# Shaping a minibinder for a DUF1871 protein

The target is a DUF1871 domain-containing protein from Bacillales.

Target sequence: MVNKFLKDNYKKTFTIVEEIINQWDPLDLLAIDCPCDEYEFEIRQVAAAALRIDNAEELVREITEILYKAFDEDFKKSKDCLEIANKITNRLIS

Starting binder sequence: SKQAALDTIAQARRPLAEGGPEADDDFMFLVDLYMMDLKEMGLSKPADDQATAYRREINDLMKDPTPANRARIDQLLDRLEAIVRAQ

Structure prediction before any mutation:
Amino acid sequence: MVNKFLKDNYKKTFTIVEEIINQWDPLDLLAIDCPCDEYEFEIRQVAAAALRIDNAEELVREITEILYKAFDEDFKKSKDCLEIANKITNRLIS
Amino acid sequence: SKQAALDTIAQARRPLAEGGPEADDDFMFLVDLYMMDLKEMGLSKPADDQATAYRREINDLMKDPTPANRARIDQLLDRLEAIVRAQ
């Protein structure tokens, strides 16, 4: 039996993360009419991390790592990934 | 923990077999929790990369969950389980 309370929180978190990541559109995929679920895998990873990590500083680091690994290991865009991770974490905490 | 990850994989197989929009959503939720259980175990980079690759393949297959794709997902769960048991 799936924990309905935990799943409902996951879905709320997923929606917040989805809005921020899709607006960010780091690979310019949505801007060229790629499907709106292009970032779903990464959104799910971030939302799951948010369910497990209670410490805000640790959560920012984990999200930064997820986004960096997914979107630009060849370019040092760590400032952009860190900024987005902070934005996500602040939205989830508030 | 190792046991939590094994329990989560076992729980995920039931909604995968059941099918349908709600069951598939439950399945994906449980798989996402499982991946966090793995991260908590401190996997080596090659193991983490492999688990991530399996998880990404599961995500892609669930976009068109035919019986054949569900059978492949079940095999991918076996592979994820083997990673946990090797820890």

Every structure and every effect on binding described here is computed rather than measured.

## The faces of binder helices 2 and 3

Would you call Asp26→Ser/Lys39→Leu/Asp49→Lys a gain or a loss for binding? The prediction is a large loss, so the starting design remains the reference, the best design so far, on which each trial builds. There, binder Asp26 and Lys39 in helix 2 form salt bridges with target Lys7 and Glu62 respectively, while binder Asp49 in helix 3 pairs with target Lys69. Removing or reversing these charges may spoil the match, but the variant cannot be placed reliably on the target.

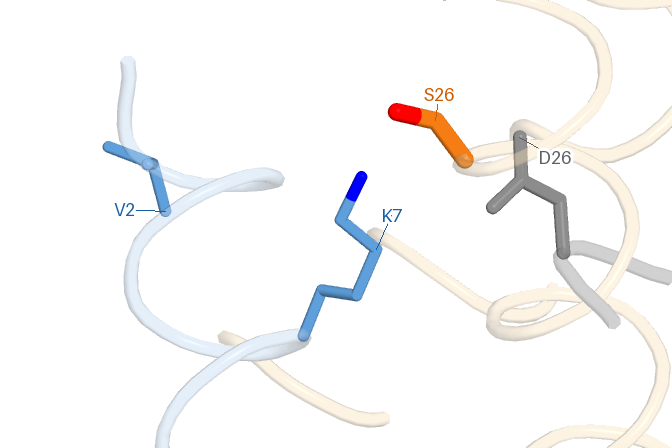
Binder Asp26→Ser beside target Val2 and Lys7, with the old side chain gray, the new one orange and target residues blue. These views use one predicted model apiece and draw its polar contacts as dashes; the text follows the consensus of the predictions, so the two can differ.

What should we expect of Arg55→Leu relative to the reference? Binding is predicted to improve, and the substitution is carried forward. In helix 3, the binder's arginine lies against target Phe41 but brings its positive charge close to target Arg44. Leucine keeps the contact with the ring and carries no charge, so relief of repulsion is a likely explanation. Binder Met35 also gains contact with target Phe41 and Gln45.

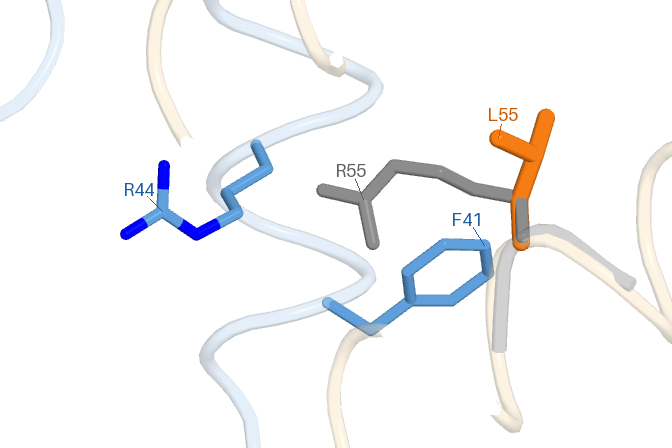
Binder Arg55→Leu with target Phe41 and Arg44.

How would you sum up the effect of Glu40→Asp/Arg56→Lys? Predicted binding is essentially unaltered, and the reference stays. Both substitutions keep the charge but shorten the reach. Binder Asp40 touches target Arg52 and binder Lys56 touches target Phe41, while the salt bridges to target Arg52 and Glu42 from these positions disappear. The contacts do not explain why this costs so little.

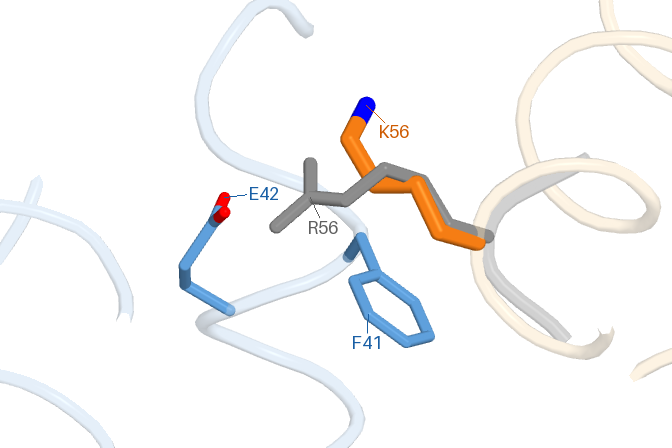
Binder Arg56→Lys with target Phe41 and Glu42.

## The scaffold behind the interface

Does Pro15→Ala/Leu43→Pro outperform the reference? Yes, it is predicted to bind better, and both substitutions are kept. Neither binder position makes lasting contact with the target, before or after. Alanine may suit helix 1 better than proline, and proline may stiffen the loop at 43, but their effects cannot be separated. Meanwhile, binder Met35 gains contact with target Ala48, binder Lys39 moves from target Glu62 to Arg52, and binder Glu40 loses its salt bridge to that arginine.

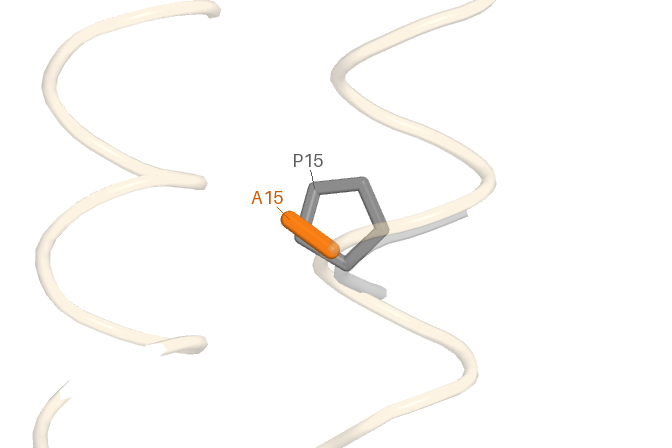
Binder Pro15→Ala, with no target residue near enough to draw.

Is Asp78→Thr a gain or a loss, in your view? Seemingly neither: the prediction is a wash, and the reference is unchanged. This position lies in binder helix 4, where neither side chain engages the target, which fits the lack of effect.

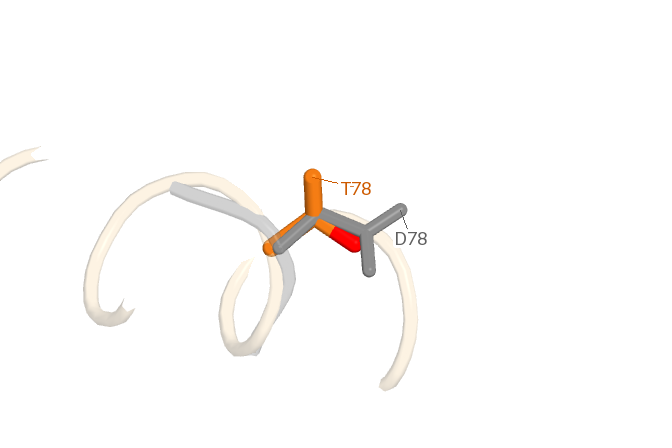
Binder Asp78→Thr, with no target residue close enough to show.

## Along helix 2 and around the rim

Where would you place Phe29→Glu/Lys39→Tyr relative to the reference? Binding is expected to be greatly impaired, and the pair is dropped. Binder Phe29 nestles among target Val2, Leu6, Lys7 and Tyr10. Glutamate trades that packing for salt bridges to target Lys7 and Lys11, which binder Asp25 then loses. Binder Tyr39 touches target Arg52 and Ile53. Plausibly the design gives up a nonpolar anchor for charge pairs it already had, though the tyrosine may share the blame.

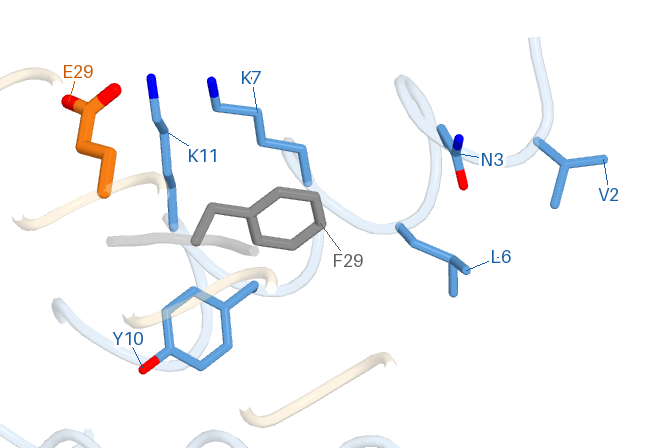
Binder Phe29→Glu among target Val2, Leu6, Lys7, Tyr10 and Lys11.

What is the consequence of Lys45→Glu/Asp64→Asn? Computed binding is about the same, so neither is adopted. Binder Lys45 in helix 3 has no stable partner on the target, and glutamate only grazes target Lys69. Binder loop position 64 stays out of contact. An opposite charge at such a glancing site appears to offer little.

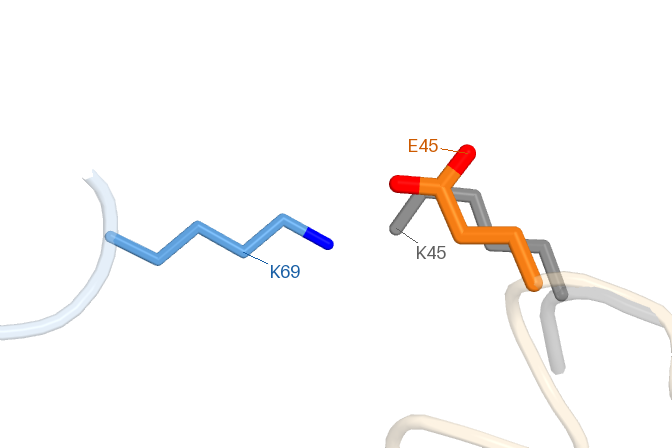
Binder Lys45→Glu near target Lys69.

Does Asp25→Lys/Phe29→His/Lys39→Leu bind better than the reference? No, it is predicted to underperform badly and is discarded. Binder Asp25 normally pairs with target Lys7 and Lys11, so lysine there probably meets repulsion. Histidine offers a smaller, more polar ring at 29, and leucine replaces the binder lysine lying against target Arg52. With no dependable bound structure, we cannot say which matters most.

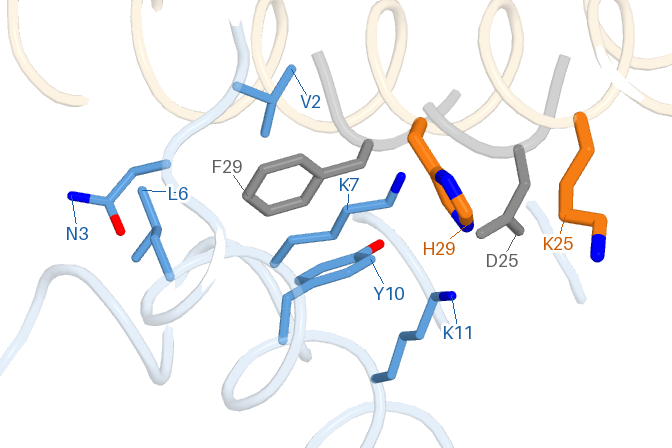
Binder Phe29→His and Asp25→Lys with target Val2, Leu6, Lys7, Tyr10 and Lys11.

Would you judge Glu22→Gln/Asp37→Met/Asp78→Thr a gain or a loss? A gain, by prediction, and all three enter the reference. In binder helix 2, Gln22 just brushes target Lys7, where glutamate had no lasting contact. Binder positions 37 and 78 hold no steady contact in either design, so the contacts do not explain the improvement. Thr78 alone made little difference earlier, which points tentatively to the other substitutions or to the combination.

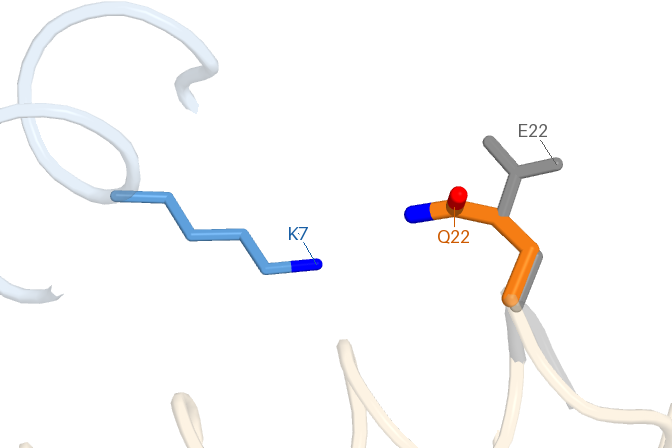
Binder Glu22→Gln near target Lys7.

How should Phe29→Gln/Met36→Glu compare with this reference? Modelled binding is severely impaired, and the reference stands. Binder Gln29 still reaches target Lys7 and Tyr10 but loses Val2 and Leu6. Further along helix 2, binder Met36 lies against target Leu51 and Arg52, whereas glutamate retains only the arginine. Both polar replacements shed hydrophobic contact, a likely source of the loss.

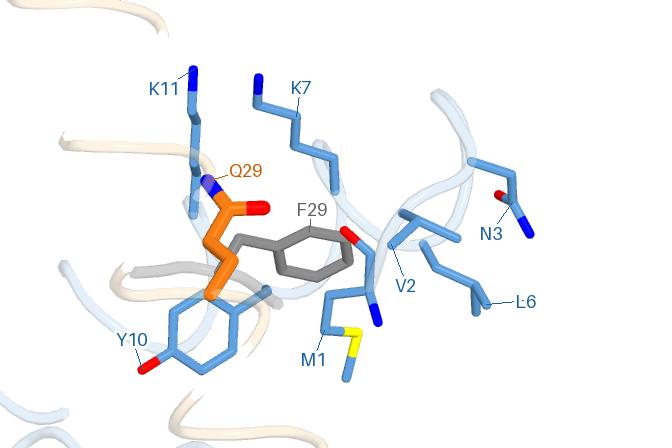
Binder Phe29→Gln among target Val2, Leu6, Lys7 and Tyr10.

## Around target Phe41, Arg44 and Val2

What does Asn59→Leu do to binding? It reduces predicted binding and is not kept. Binder Asn59 in helix 3 rests on target Phe41 and hydrogen-bonds to target Arg44. Leucine touches target Glu40 and Phe41 but cannot make that bond. Binder Lys63 also loses its hold on target Asp37, including a hydrogen bond to the backbone. Polar bonding seems to be worth more here than added nonpolar surface.

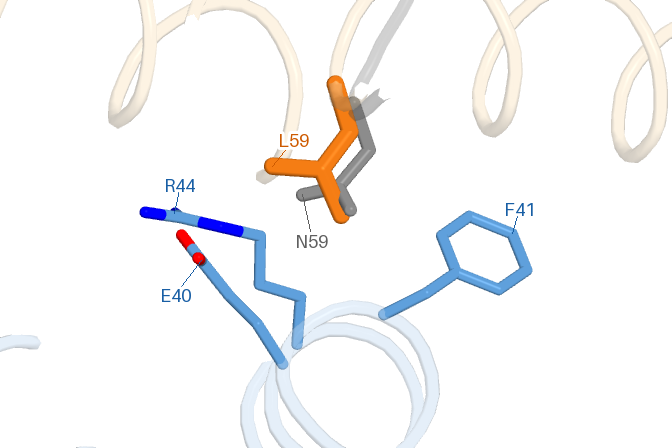
Binder Asn59→Leu with target Glu40, Phe41 and Arg44.

Can Asp26→Ala/Leu30→Phe outperform the reference? No, it is expected to bind less well and is set aside. Binder Asp26 and Leu30 both touch target Val2, and the aspartate also pairs with target Lys7. Alanine only skims that lysine, while phenylalanine finds no stable contact despite its size. The lost salt bridge, the lost packing or both could be responsible.

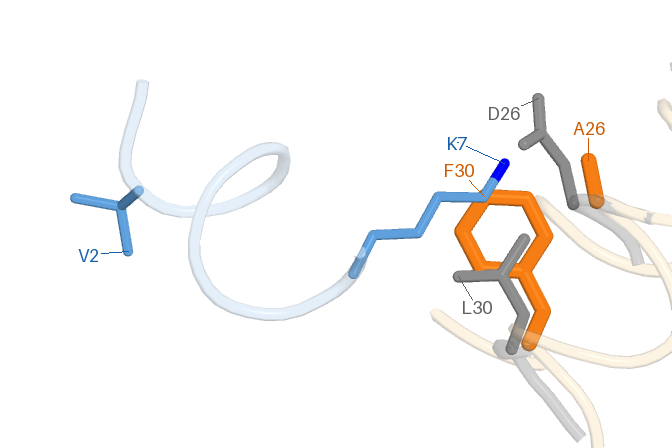
Binder Asp26→Ala and Leu30→Phe with target Val2 and Lys7.

Is Gln11→Asn/Asp32→Arg a gain or a loss, would you say? A heavy loss is predicted, and neither is retained. Binder Gln11 in helix 1 only flanks target Met1 and Val2. Binder Asp32 in helix 2 is more deeply involved, hydrogen-bonding to target Tyr10 and forming a salt bridge with target Arg44. A bulky positive side chain facing that arginine is the likelier culprit, but it is not tested alone, and the variant's position on the target is uncertain.

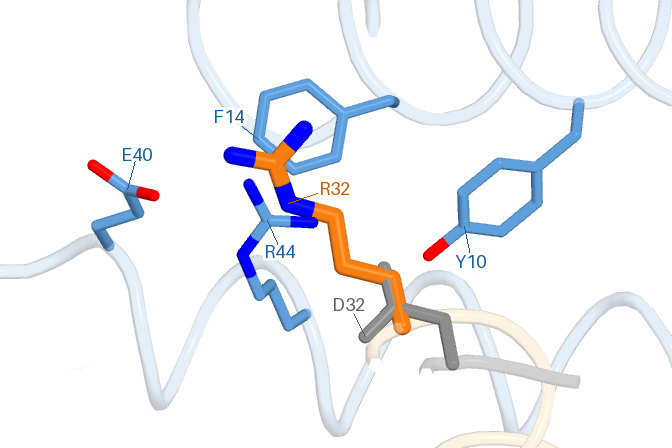
Binder Asp32→Arg, laid onto the earlier design's pose, with target Tyr10, Phe14, Glu40 and Arg44.

What outcome would you expect from Arg56→Tyr? Predicted binding is strongly impaired, so arginine stays. Tyrosine still lies against target Phe41, but the salt bridge to target Glu42 goes, as does the hydrogen bond from binder Lys63 to the backbone of target Asp37. Recall that lysine at 56, tried alongside another substitution, also lost the bridge yet was tolerated. The trouble may therefore be the missing positive charge or the rigid ring, rather than the bridge itself.

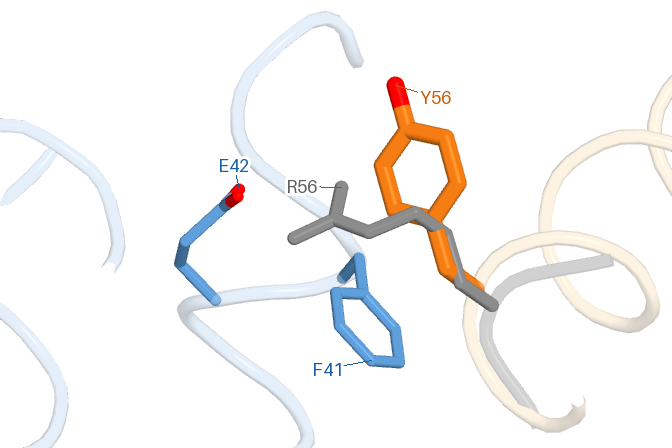
Binder Arg56→Tyr with target Phe41 and Glu42.

## From target Arg52 to the amino terminus

How would you summarise Met36→Gln/Asn59→Ala? Computed binding is reduced, and the reference holds. Binder Gln36 touches target Ala48 and hydrogen-bonds to target Arg52, but leaves target Leu51. Binder Ala59 hardly reaches target Phe41 and cannot bond to target Arg44. As with leucine at 59, binder Lys63 lets go of target Asp37, suggesting that the asparagine supports this neighbouring contact, although both substitutions may contribute to the result.

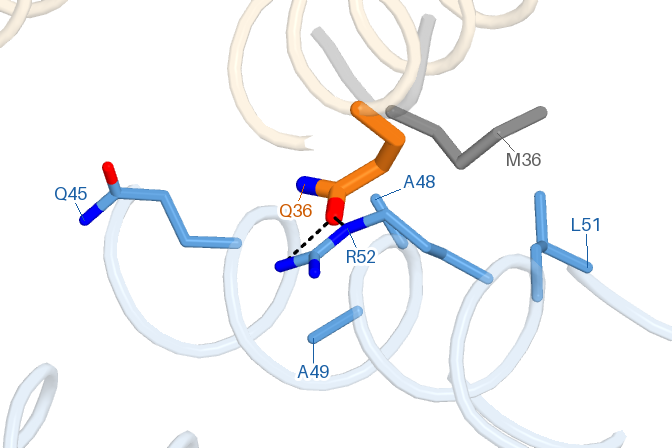
Binder Met36→Gln with target Gln45, Ala48, Ala49, Leu51 and Arg52.

Does Asp25→Tyr do better than the reference? No, its predicted binding falls far short, and aspartate remains. Tyrosine leans on target Lys7 but gives up the salt bridges to target Lys7 and Lys11. Binder Asp26, Phe29 and Leu30 all lose contact with target Val2 as well. The acid apparently helps seat this whole stretch of helix 2.

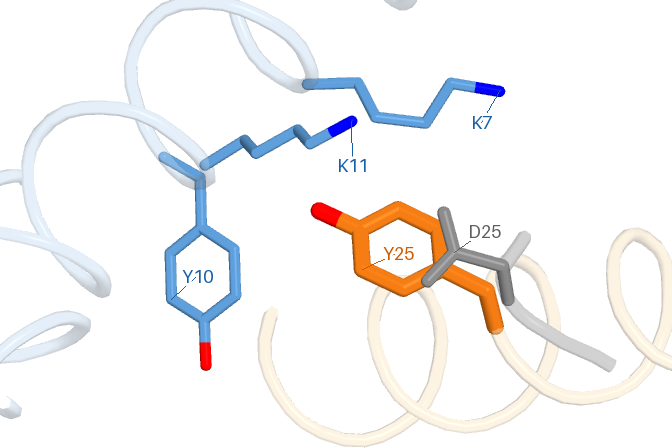
Binder Asp25→Tyr with target Lys7, Tyr10 and Lys11.

Would you count Phe29→Trp/Glu40→Trp/Thr52→Leu as a gain or a loss? It is a large predicted loss, and none is carried forward. Binder Trp29 keeps target Leu6, Lys7 and Tyr10 but misses Val2, which binder Asp26 and Leu30 also lose. Binder Trp40 only brushes target Arg52, and binder Leu52 only brushes target Phe41 and Gln45, where the original residues made firmer contact. Although binder Met35 and Met36 gain contacts, the larger side chains may disturb the overall fit.

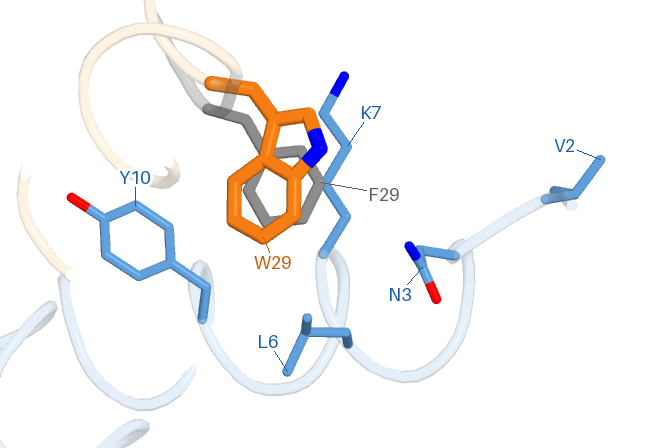
Binder Phe29→Trp among target Val2, Asn3, Leu6, Lys7 and Tyr10.

## The interface as a whole

The best design carries Pro15→Ala/Glu22→Gln/Asp37→Met/Leu43→Pro/Arg55→Leu/Asp78→Thr. It is predicted to bind far better than the starting design, with a confidently modelled interface.

Final binder sequence: SKQAALDTIAQARRALAEGGPQADDDFMFLVDLYMMMLKEMGPSKPADDQATAYLREINDLMKDPTPANRARIDQLLTRLEAIVRAQ

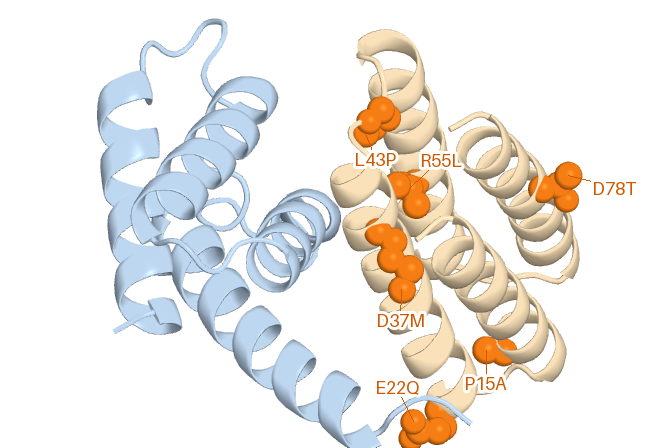
The final complex, with the target pale blue, the binder pale orange and the side chains that differ from the start as orange spheres.

What, then, does this target want? Along binder helix 2, the predictions favor a nonpolar centre flanked by acids. Binder Phe29 fits among target Val2, Leu6, Lys7 and Tyr10, supported by binder Leu30 and Leu33, while binder Met36 covers target Leu51 and Arg52. Binder Asp25 meets target Lys7 and Lys11, binder Asp26 meets target Lys7, and binder Asp32 meets target Tyr10 and Arg44. Of these positions, only 25 is tested alone. Every variant replacing Phe29 fares much worse, though always with other substitutions present.

Along binder helix 3, the predictions favor Thr52, Leu55, Arg56 and Asn59 gathered around target Phe41. Position 55 does better with an uncharged, hydrophobic side chain, 56 appears to prefer a flexible positive one, and 59 a compact amide that can bond to target Arg44. Scaffold changes are worth exploring too, since predicted gains also arise away from the contacts.

The predictions argue against placing positive charge close to target Lys7, Lys11 or Arg44, making the nonpolar anchors polar, or trading a well-placed salt bridge or hydrogen bond for mere bulk.